Student: The target is DhaM, the phosphoryl donor subunit of dihydroxyacetone kinase from Alicyclobacillus: MDGAGIVIVSHSGKLSTGLAELLHQVAPNVQVAVASASSETLGTSAESIRSAIFEMPQSHHVIVLFDLGSSLLNAEVALELLDSATQARVHLVDAPLVEGAVAAAVALQSGLSWEEAVRQAQSARMTPKIAT

The starting nanobody, numbered sequentially, is: QVQLVESGGGLVQAGGSLRLSCAASRSDSSIVSAGWYRQAPGKQRELVADILSDGTTSYADSVKGRFTIARDNAKNTAYLQMNSLKPEDTAVYYCNALVEFRTVNDLWGQGTQVTVSS

The two are predicted to dock like this:
């Protein structure tokens, strides 16, 4: 079973770095990288995302979480520039950034598959912070 | 935007066969992994079979040797071939899949009834 890591894509470097620090606290064995979507050019944002993906071992699946829809667009461009083998192991996940990243990281830290980590990240969309 | 559409359920006599299908509703999407679950009246939903992204399959003990899960990427569809059906197999069967369309999404079908008469 291949390992997995998390890439955080954000318009704010402080946001992504702070989230990565949180993930390291709750999931110290999960590799986390950050990428910027705040560049003035699309090519520079796509390269930042590509670079973060390549920080992961090539045997790893990569779960990509993002803060805003424009960060998703930058991530999609980055993926189009990758070879097909790399594309197959990179997974963009539409989940609440903080809750989804924590859920994914905890799942991976617990030894669950990348597929299960994606499922747990997405389940955060249906879990309000305030129980009623 | 992307939905899973199940088909192939129905009424069958014991010993018979059915093939369940689960198709993603968009041609520009892909099923990455899929599984079939079932829930009989008064029981908890249970995993019947799954197929992972690398093609690895697994089955509940109660269906091994009788059921086969497969994925047809060209048709963007997952299948459950159910042979040698028993009354105990009577349940609502649900497809669950990770489907990639821009992002990877965990989706559930509506369920399809399978009834096995003795």
């Amino acid at each position: 079973m291949d390992g997995a890591g998390i890439v955080i894509v954000s318009h704010s470097g402080k946001l992504s770095t702070g989230l990565a620090e949180l993930l390291h606290q709750v999931a110290p064995n999960v590799q986390v990288a950050v990428a910027s979507a705040s560049s003035e050019t699309l090519g520079t944002s796509a390269e930042s995302i590509r670079s973060a993906i390549f920080e992961m071992p090539q045997s790893h699946h990569v779960i990509v979480l993002f803060d805003l829809g424009s960060s998703l667009l930058n991530a999609e461009v980055a993926l189009e520039l990758l070879d097909s083998a790399t594309q197959a192991r990179v997974h963009l996940v539409d989940a609440p950034l903080v809750e989804g990243a924590v859920a994914a990281a905890v799942a991976l830290q617990s030894g669950l598959s990348w597929e299960e980590a994606v499922r747990q990240a997405q389940s955060a969309r249906m879990t309000p912070k305030i129980a009623t | 935007q992307v939905q899973l559409v199940e088909s192939g359920g129905g009424l069958v006599q014991a010993g018979g066969s059915l093939r369940l299908s689960c198709a993603a509703s968009r041609s520009d999407s892909s099923i990455v992994s899929a599984g079939w679950y079932r829930q009989a009246p008064g029981k908890q939903r249970e995993l019947v079979a799954d197929i992972l992204s690398d093609g690895t399959t697994s089955y509940a003990d109660s269906v091994k040797g009788r059921f086969t899960i497969a994925r047809d990427n060209a048709k963007n569809t997952a299948y459950l071939q159910m042979n040698s059906l028993k009354p105990e197999d009577t349940a609502v069967y649900y497809c669950n899949a990770l489907v990639e369309f821009r992002t990877v999404n965990d989706l559930w079908g509506q369920g399809t009834q399978v009834t096995v008469s003795s």

How does it sit?

Tutor: Mostly on CDR3. Binder Val104 pairs backbones with the target strand at Leu92, and binder Arg102 and Asp106 form salt bridges with target Glu76 and Arg119, respectively. From the other loops, Val32 rests against target Trp114 and Ser53 hydrogen-bonds to target Glu115. All structures and binding effects here are computed estimates that experiments would have to confirm.

Student: Take that as the template, our best design so far. Is the mutant with glutamine in place of Asn96 and tryptophan in place of Asp106 an upgrade or a downgrade?

Tutor: A predicted upgrade. Gln96 keeps the hydrogen bond to target Arg119. Trp106 gives up the salt bridge but lies against target Glu115, Val118 and Arg119, bonding to Glu115's backbone. Covering that helix may be worth more than the charge pair, though neither swap is isolated. Both enter the template.

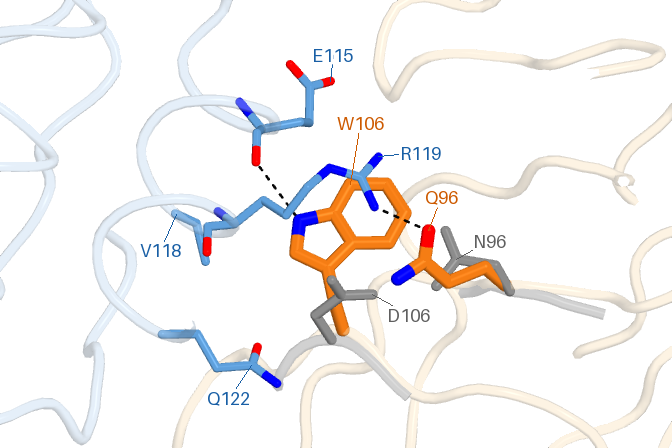
Tryptophan in place of Asp106 and glutamine in place of Asn96, with old side chains gray, new ones orange, and target Glu115, Val118, Arg119 and Gln122 blue. These views use one predicted model apiece and draw its polar contacts as dashes; only those that persist from model to model count as bonds in the text.

Student: My colleague predicts that lysine in place of Ser53, with isoleucine in place of Leu98, binds more poorly than the template. Is that true?

Tutor: Yes, far more poorly by prediction, with no reliable pose. In the template, Ser53 hydrogen-bonds to target Trp114 and Glu115, and Leu98 leans on both. Long lysine or differently branched isoleucine may not fit there.

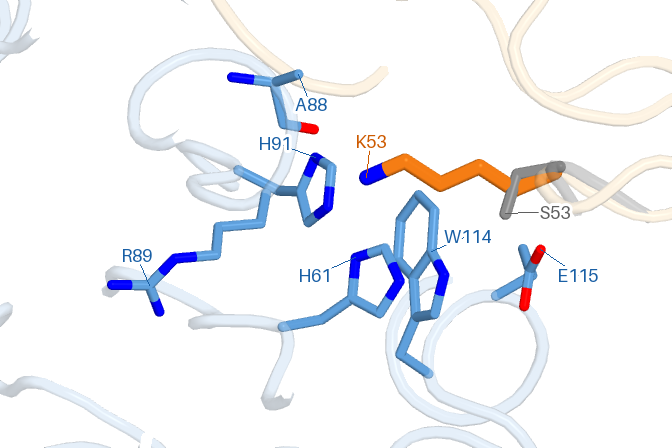
Lysine in place of Ser53, laid onto the template's pose, near target Trp114 and Glu115.

Student: Would the mutant with proline in place of Leu98 and asparagine in place of Arg102 be predicted to bind weaker or stronger?

Tutor: Much weaker, by prediction, and its placement is uncertain. The swaps remove both the leucine against target Trp114 and the charge paired with target Glu76, so either could be responsible.

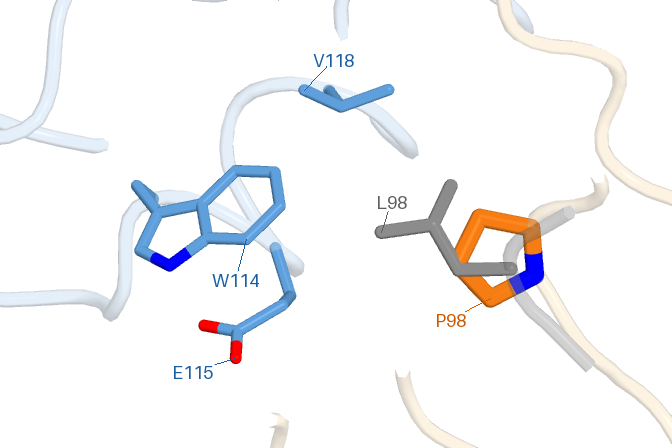
Proline in place of Leu98, laid onto the template's pose, with target Trp114, Glu115 and Val118.

Student: Is predicted binding preserved, improved or reduced with phenylalanine in place of Val32?

Tutor: Reduced, in the prediction. This CDR1 position still touches target Trp114 and now reaches target His91 too. The contacts don't explain the loss, but touching more is evidently not enough.

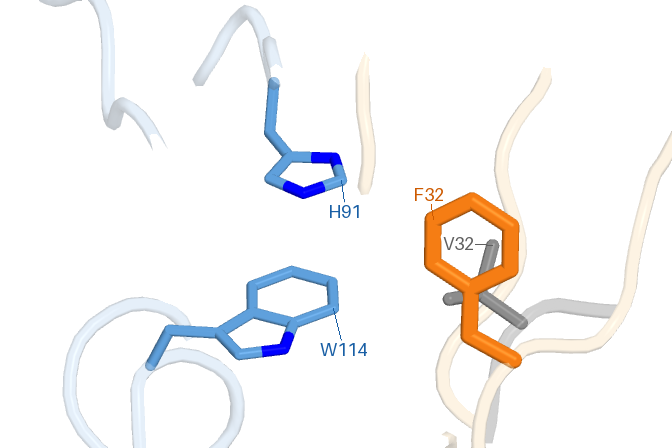
Phenylalanine in place of Val32, with target His91 and Trp114.

Student: Is proline in place of Arg102, alone, an upgrade or a downgrade?

Tutor: A large predicted downgrade, without a dependable pose. Proline cannot pair with target Glu76, and it also constrains the loop's backbone. The position matters, though charge may be only part of the reason.

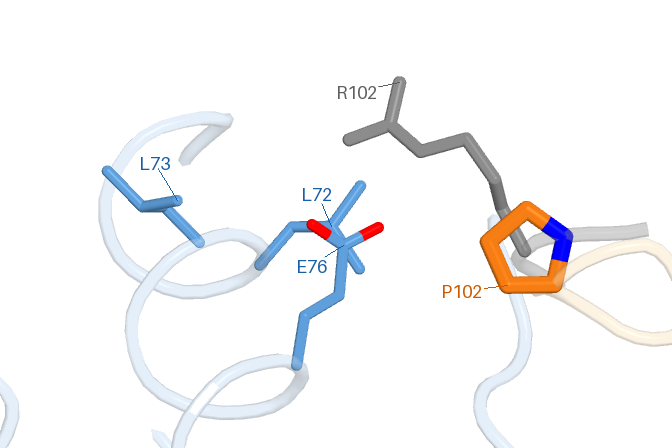
Proline in place of Arg102, with target Leu72, Leu73 and Glu76.

Student: My colleague expects poorer binding from lysine in place of Ser33 and threonine in place of Arg102. Do you agree?

Tutor: Yes, the predicted loss is large, and no clear pose emerges. Ser33 only grazes target Glu115, so lysine adds bulk at the edge of the interface. Threonine forfeits the Glu76 salt bridge, a plausible cause shared with asparagine and proline at 102.

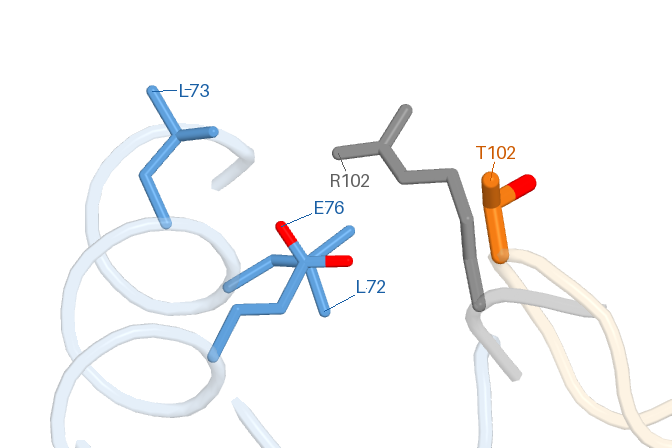
Threonine in place of Arg102, laid onto the template's pose, with target Leu72, Leu73 and Glu76.

Student: Is predicted binding weaker or stronger with valine in place of Ser53 and isoleucine in place of Thr103?

Tutor: Far weaker, as modelled, with the docking unresolved. Valine lacks the hydroxyl that serine offers target Trp114 and Glu115. Thr103 nestles against target Leu72, Leu92 and Asp94, where isoleucine may be too bulky. The effects can't be separated.

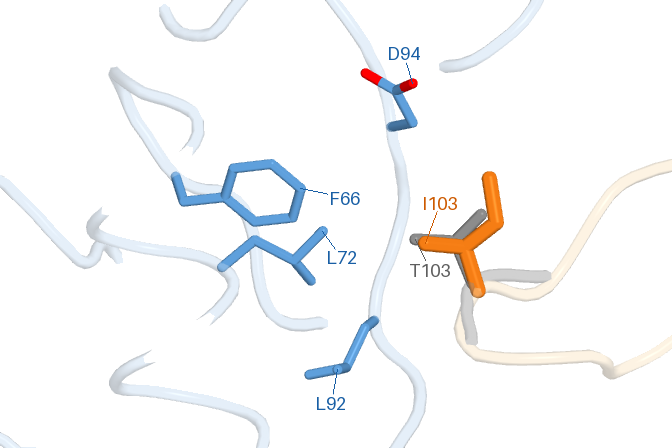
Isoleucine in place of Thr103, with target Phe66, Leu72, Leu92 and Asp94.

Student: What happens to binding with valine in place of Leu98 and serine in place of Trp106?

Tutor: It is predicted to drop sharply, leaving no trustworthy pose. Both side chains shrink, which presumably uncovers the target helix from Trp114 to Arg119.

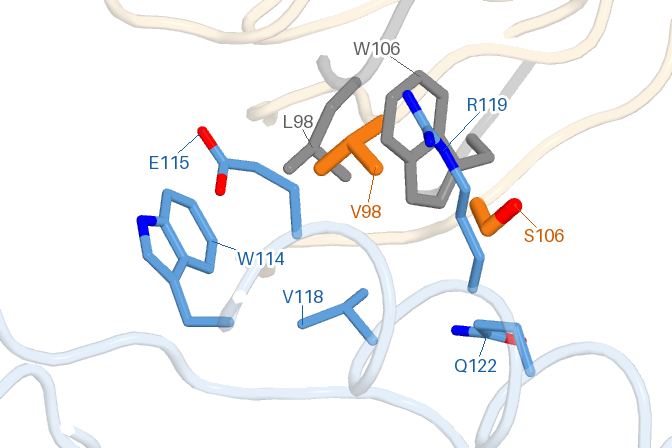
Serine in place of Trp106 and valine in place of Leu98, with target Trp114, Glu115, Val118 and Arg119.

Student: Is aspartate in place of Asn105 an upgrade or a downgrade?

Tutor: A predicted upgrade. The template's asparagine hydrogen-bonds to target Arg125, and aspartate turns that into a salt bridge. The shape hardly changes, so the added negative charge probably explains the gain. Asp105 joins the template.

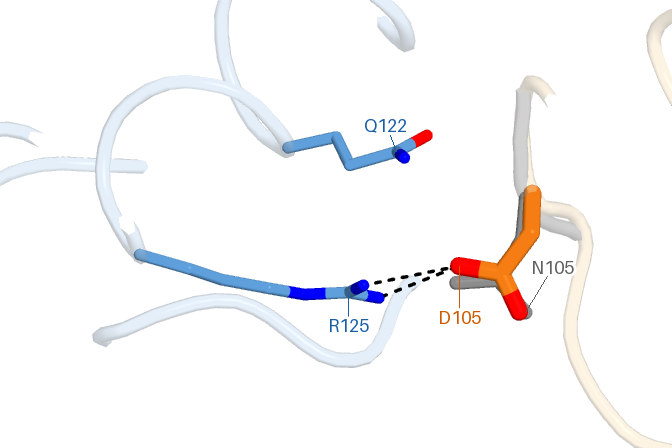
Aspartate in place of Asn105, with target Gln122 and Arg125.

Student: Is my colleague right that asparagine in place of Gln96, with arginine in place of Glu100, is expected to bind more poorly?

Tutor: No, it is predicted to bind much more strongly. Glu100 has no lasting target contact, whereas arginine hydrogen-bonds to target His91 and the backbones of Ala88 and Val90. Backbone carbonyls suit a long, positive hydrogen-bond donor. Position 96 bonds to target Arg119 either way, so arginine is the likelier cause, though it isn't isolated. Both swaps carry forward.

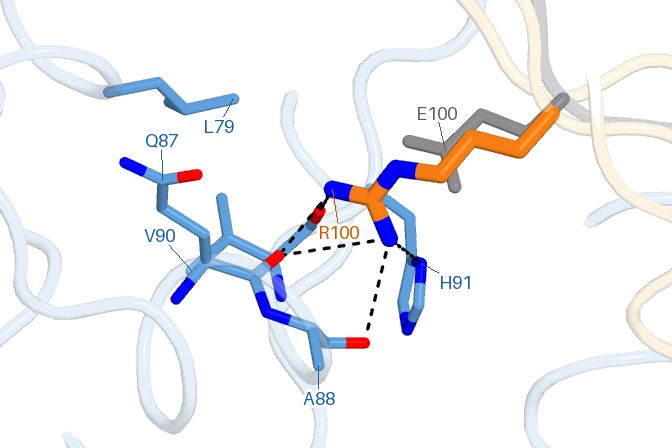
Arginine in place of Glu100, with target Ala88, Val90 and His91.

Student: Would histidine in place of Leu98, with glycine in place of Arg100, make predicted binding weaker or stronger?

Tutor: Much weaker, as computed, with no settled pose. Glycine has no side chain to make arginine's bonds, and histidine brings a polar ring to where leucine meets target Trp114 and Glu115.

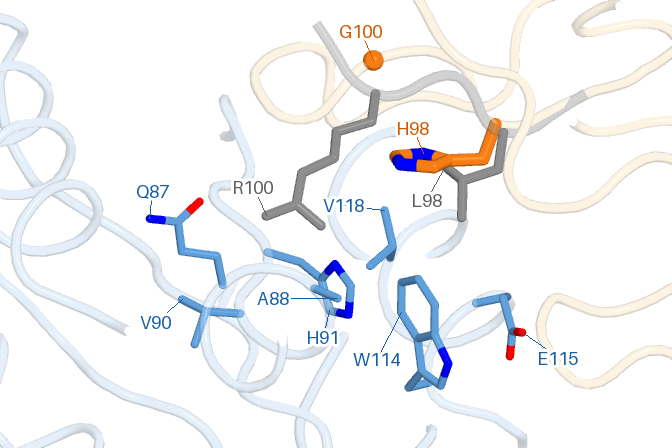
Histidine in place of Leu98 and glycine in place of Arg100, laid onto the template's pose, with target Val90, His91, Trp114 and Glu115.

Student: Is modelled binding preserved, improved or reduced with serine in place of Arg100 and aspartate in place of Trp106?

Tutor: Greatly reduced, by prediction. Ser100 makes no steady contact. Asp106 regains the salt bridge with target Arg119 but gives up tryptophan's hold on target Glu115 and Val118, and binder Leu98 loses touch with target Trp114. The recovered charge pair apparently cannot cover these combined losses.

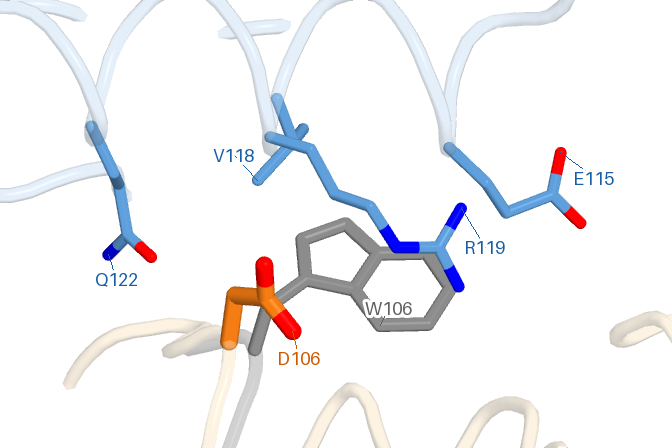
Aspartate in place of Trp106, with target Glu115, Val118, Arg119 and Gln122.

Student: Upgrade or downgrade: tyrosine in place of Ser33 and glutamine in place of Leu98?

Tutor: A steep predicted downgrade, and the pose is doubtful. Tyrosine may crowd the area around target Glu115, while glutamine offers target Trp114 a less greasy partner than leucine.

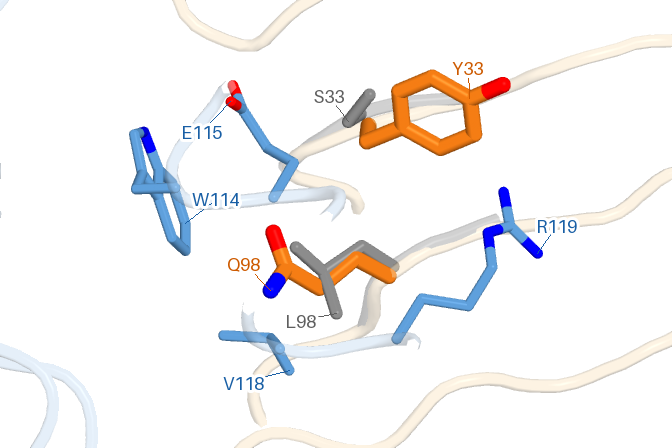
Glutamine in place of Leu98 and tyrosine in place of Ser33, laid onto the template's pose, with target Trp114, Glu115, Val118 and Arg119.

Student: My colleague suspects that threonine in place of Ser53, with lysine in place of Arg100, weakens predicted binding. Your opinion?

Tutor: No, predicted binding is comparable. Threonine still bonds to target Glu115 and touches Trp114, though the hydrogen bond to Trp114 goes, as does binder Val32's contact with it. Lysine bonds to target His91 and the backbones of Gln87 and Val90. Each swap seems to retain the essential chemistry. The template stays as it is.

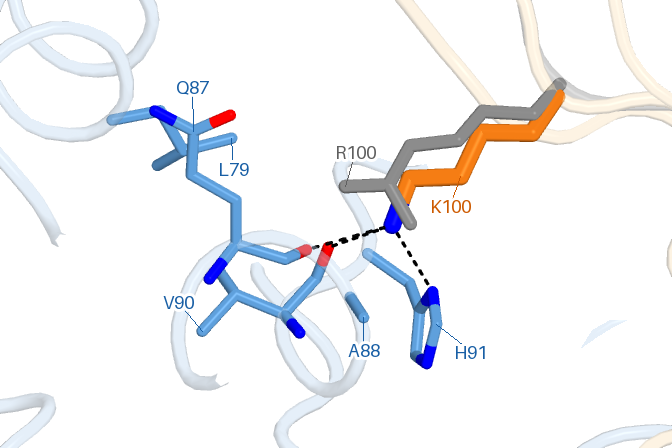
Lysine in place of Arg100, with target Gln87, Val90 and His91.

Student: Is expected binding weaker or stronger with arginine in place of Ser33 and isoleucine in place of Val104?

Tutor: Far weaker, in the prediction, with no convincing placement. Val104 sits against target His91 and Val118 while pairing with Leu92, so extra bulk might disturb that pairing. Arginine at 33 could equally be too large.

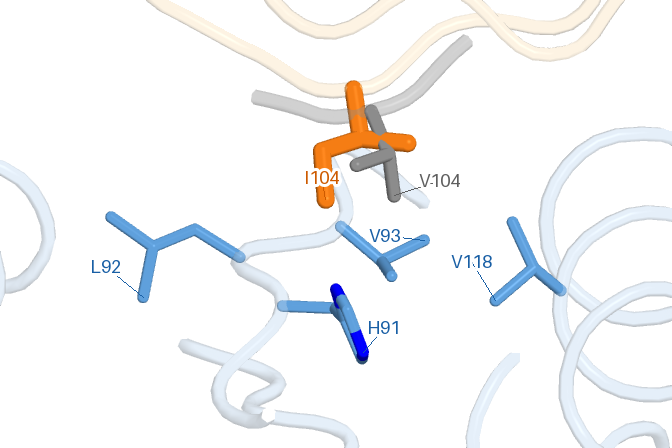
Isoleucine in place of Val104, laid onto the template's pose, with target His91, Leu92 and Val118.

Student: Which design is best overall?

Tutor: The one that adds Arg100, Asp105 and Trp106 to the start, with Asn96 restored. It is predicted to bind far better than the starting design, in a confidently modelled pose: QVQLVESGGGLVQAGGSLRLSCAASRSDSSIVSAGWYRQAPGKQRELVADILSDGTTSYADSVKGRFTIARDNAKNTAYLQMNSLKPEDTAVYYCNALVRFRTVDWLWGQGTQVTVSS

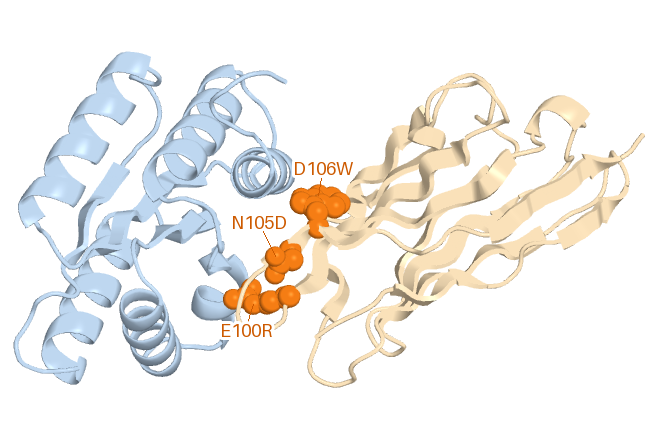
The final complex, target pale blue and binder pale orange, with side chains that differ from the start as orange spheres.

Student: So what does this target want from a binder?

Tutor: The predictions favor a CDR3 that grips both the target's strand and its helix beginning around Trp114. On the strand side, binder position 100 favors a long positive donor, arginine or lysine, while Val104 pairs backbones with target Leu92 and Thr103 rests beside it. Along the helix, they favor Leu98 against target Trp114, tryptophan at 106 over target Val118 and Arg119, an amide at 96 for Arg119, and aspartate at 105 for Arg125. Binder Arg102 supplies the charge for target Glu76, and a small hydroxyl side chain at 53 suits target Glu115.

They disfavor phenylalanine at 32, losing Arg102, and short side chains at 100 or 106. Replacing Leu98 or enlarging 33, 103 or 104 also looks risky. Apart from phenylalanine at 32 and proline at 102, though, these warnings rest on paired swaps, so the individual blame is uncertain.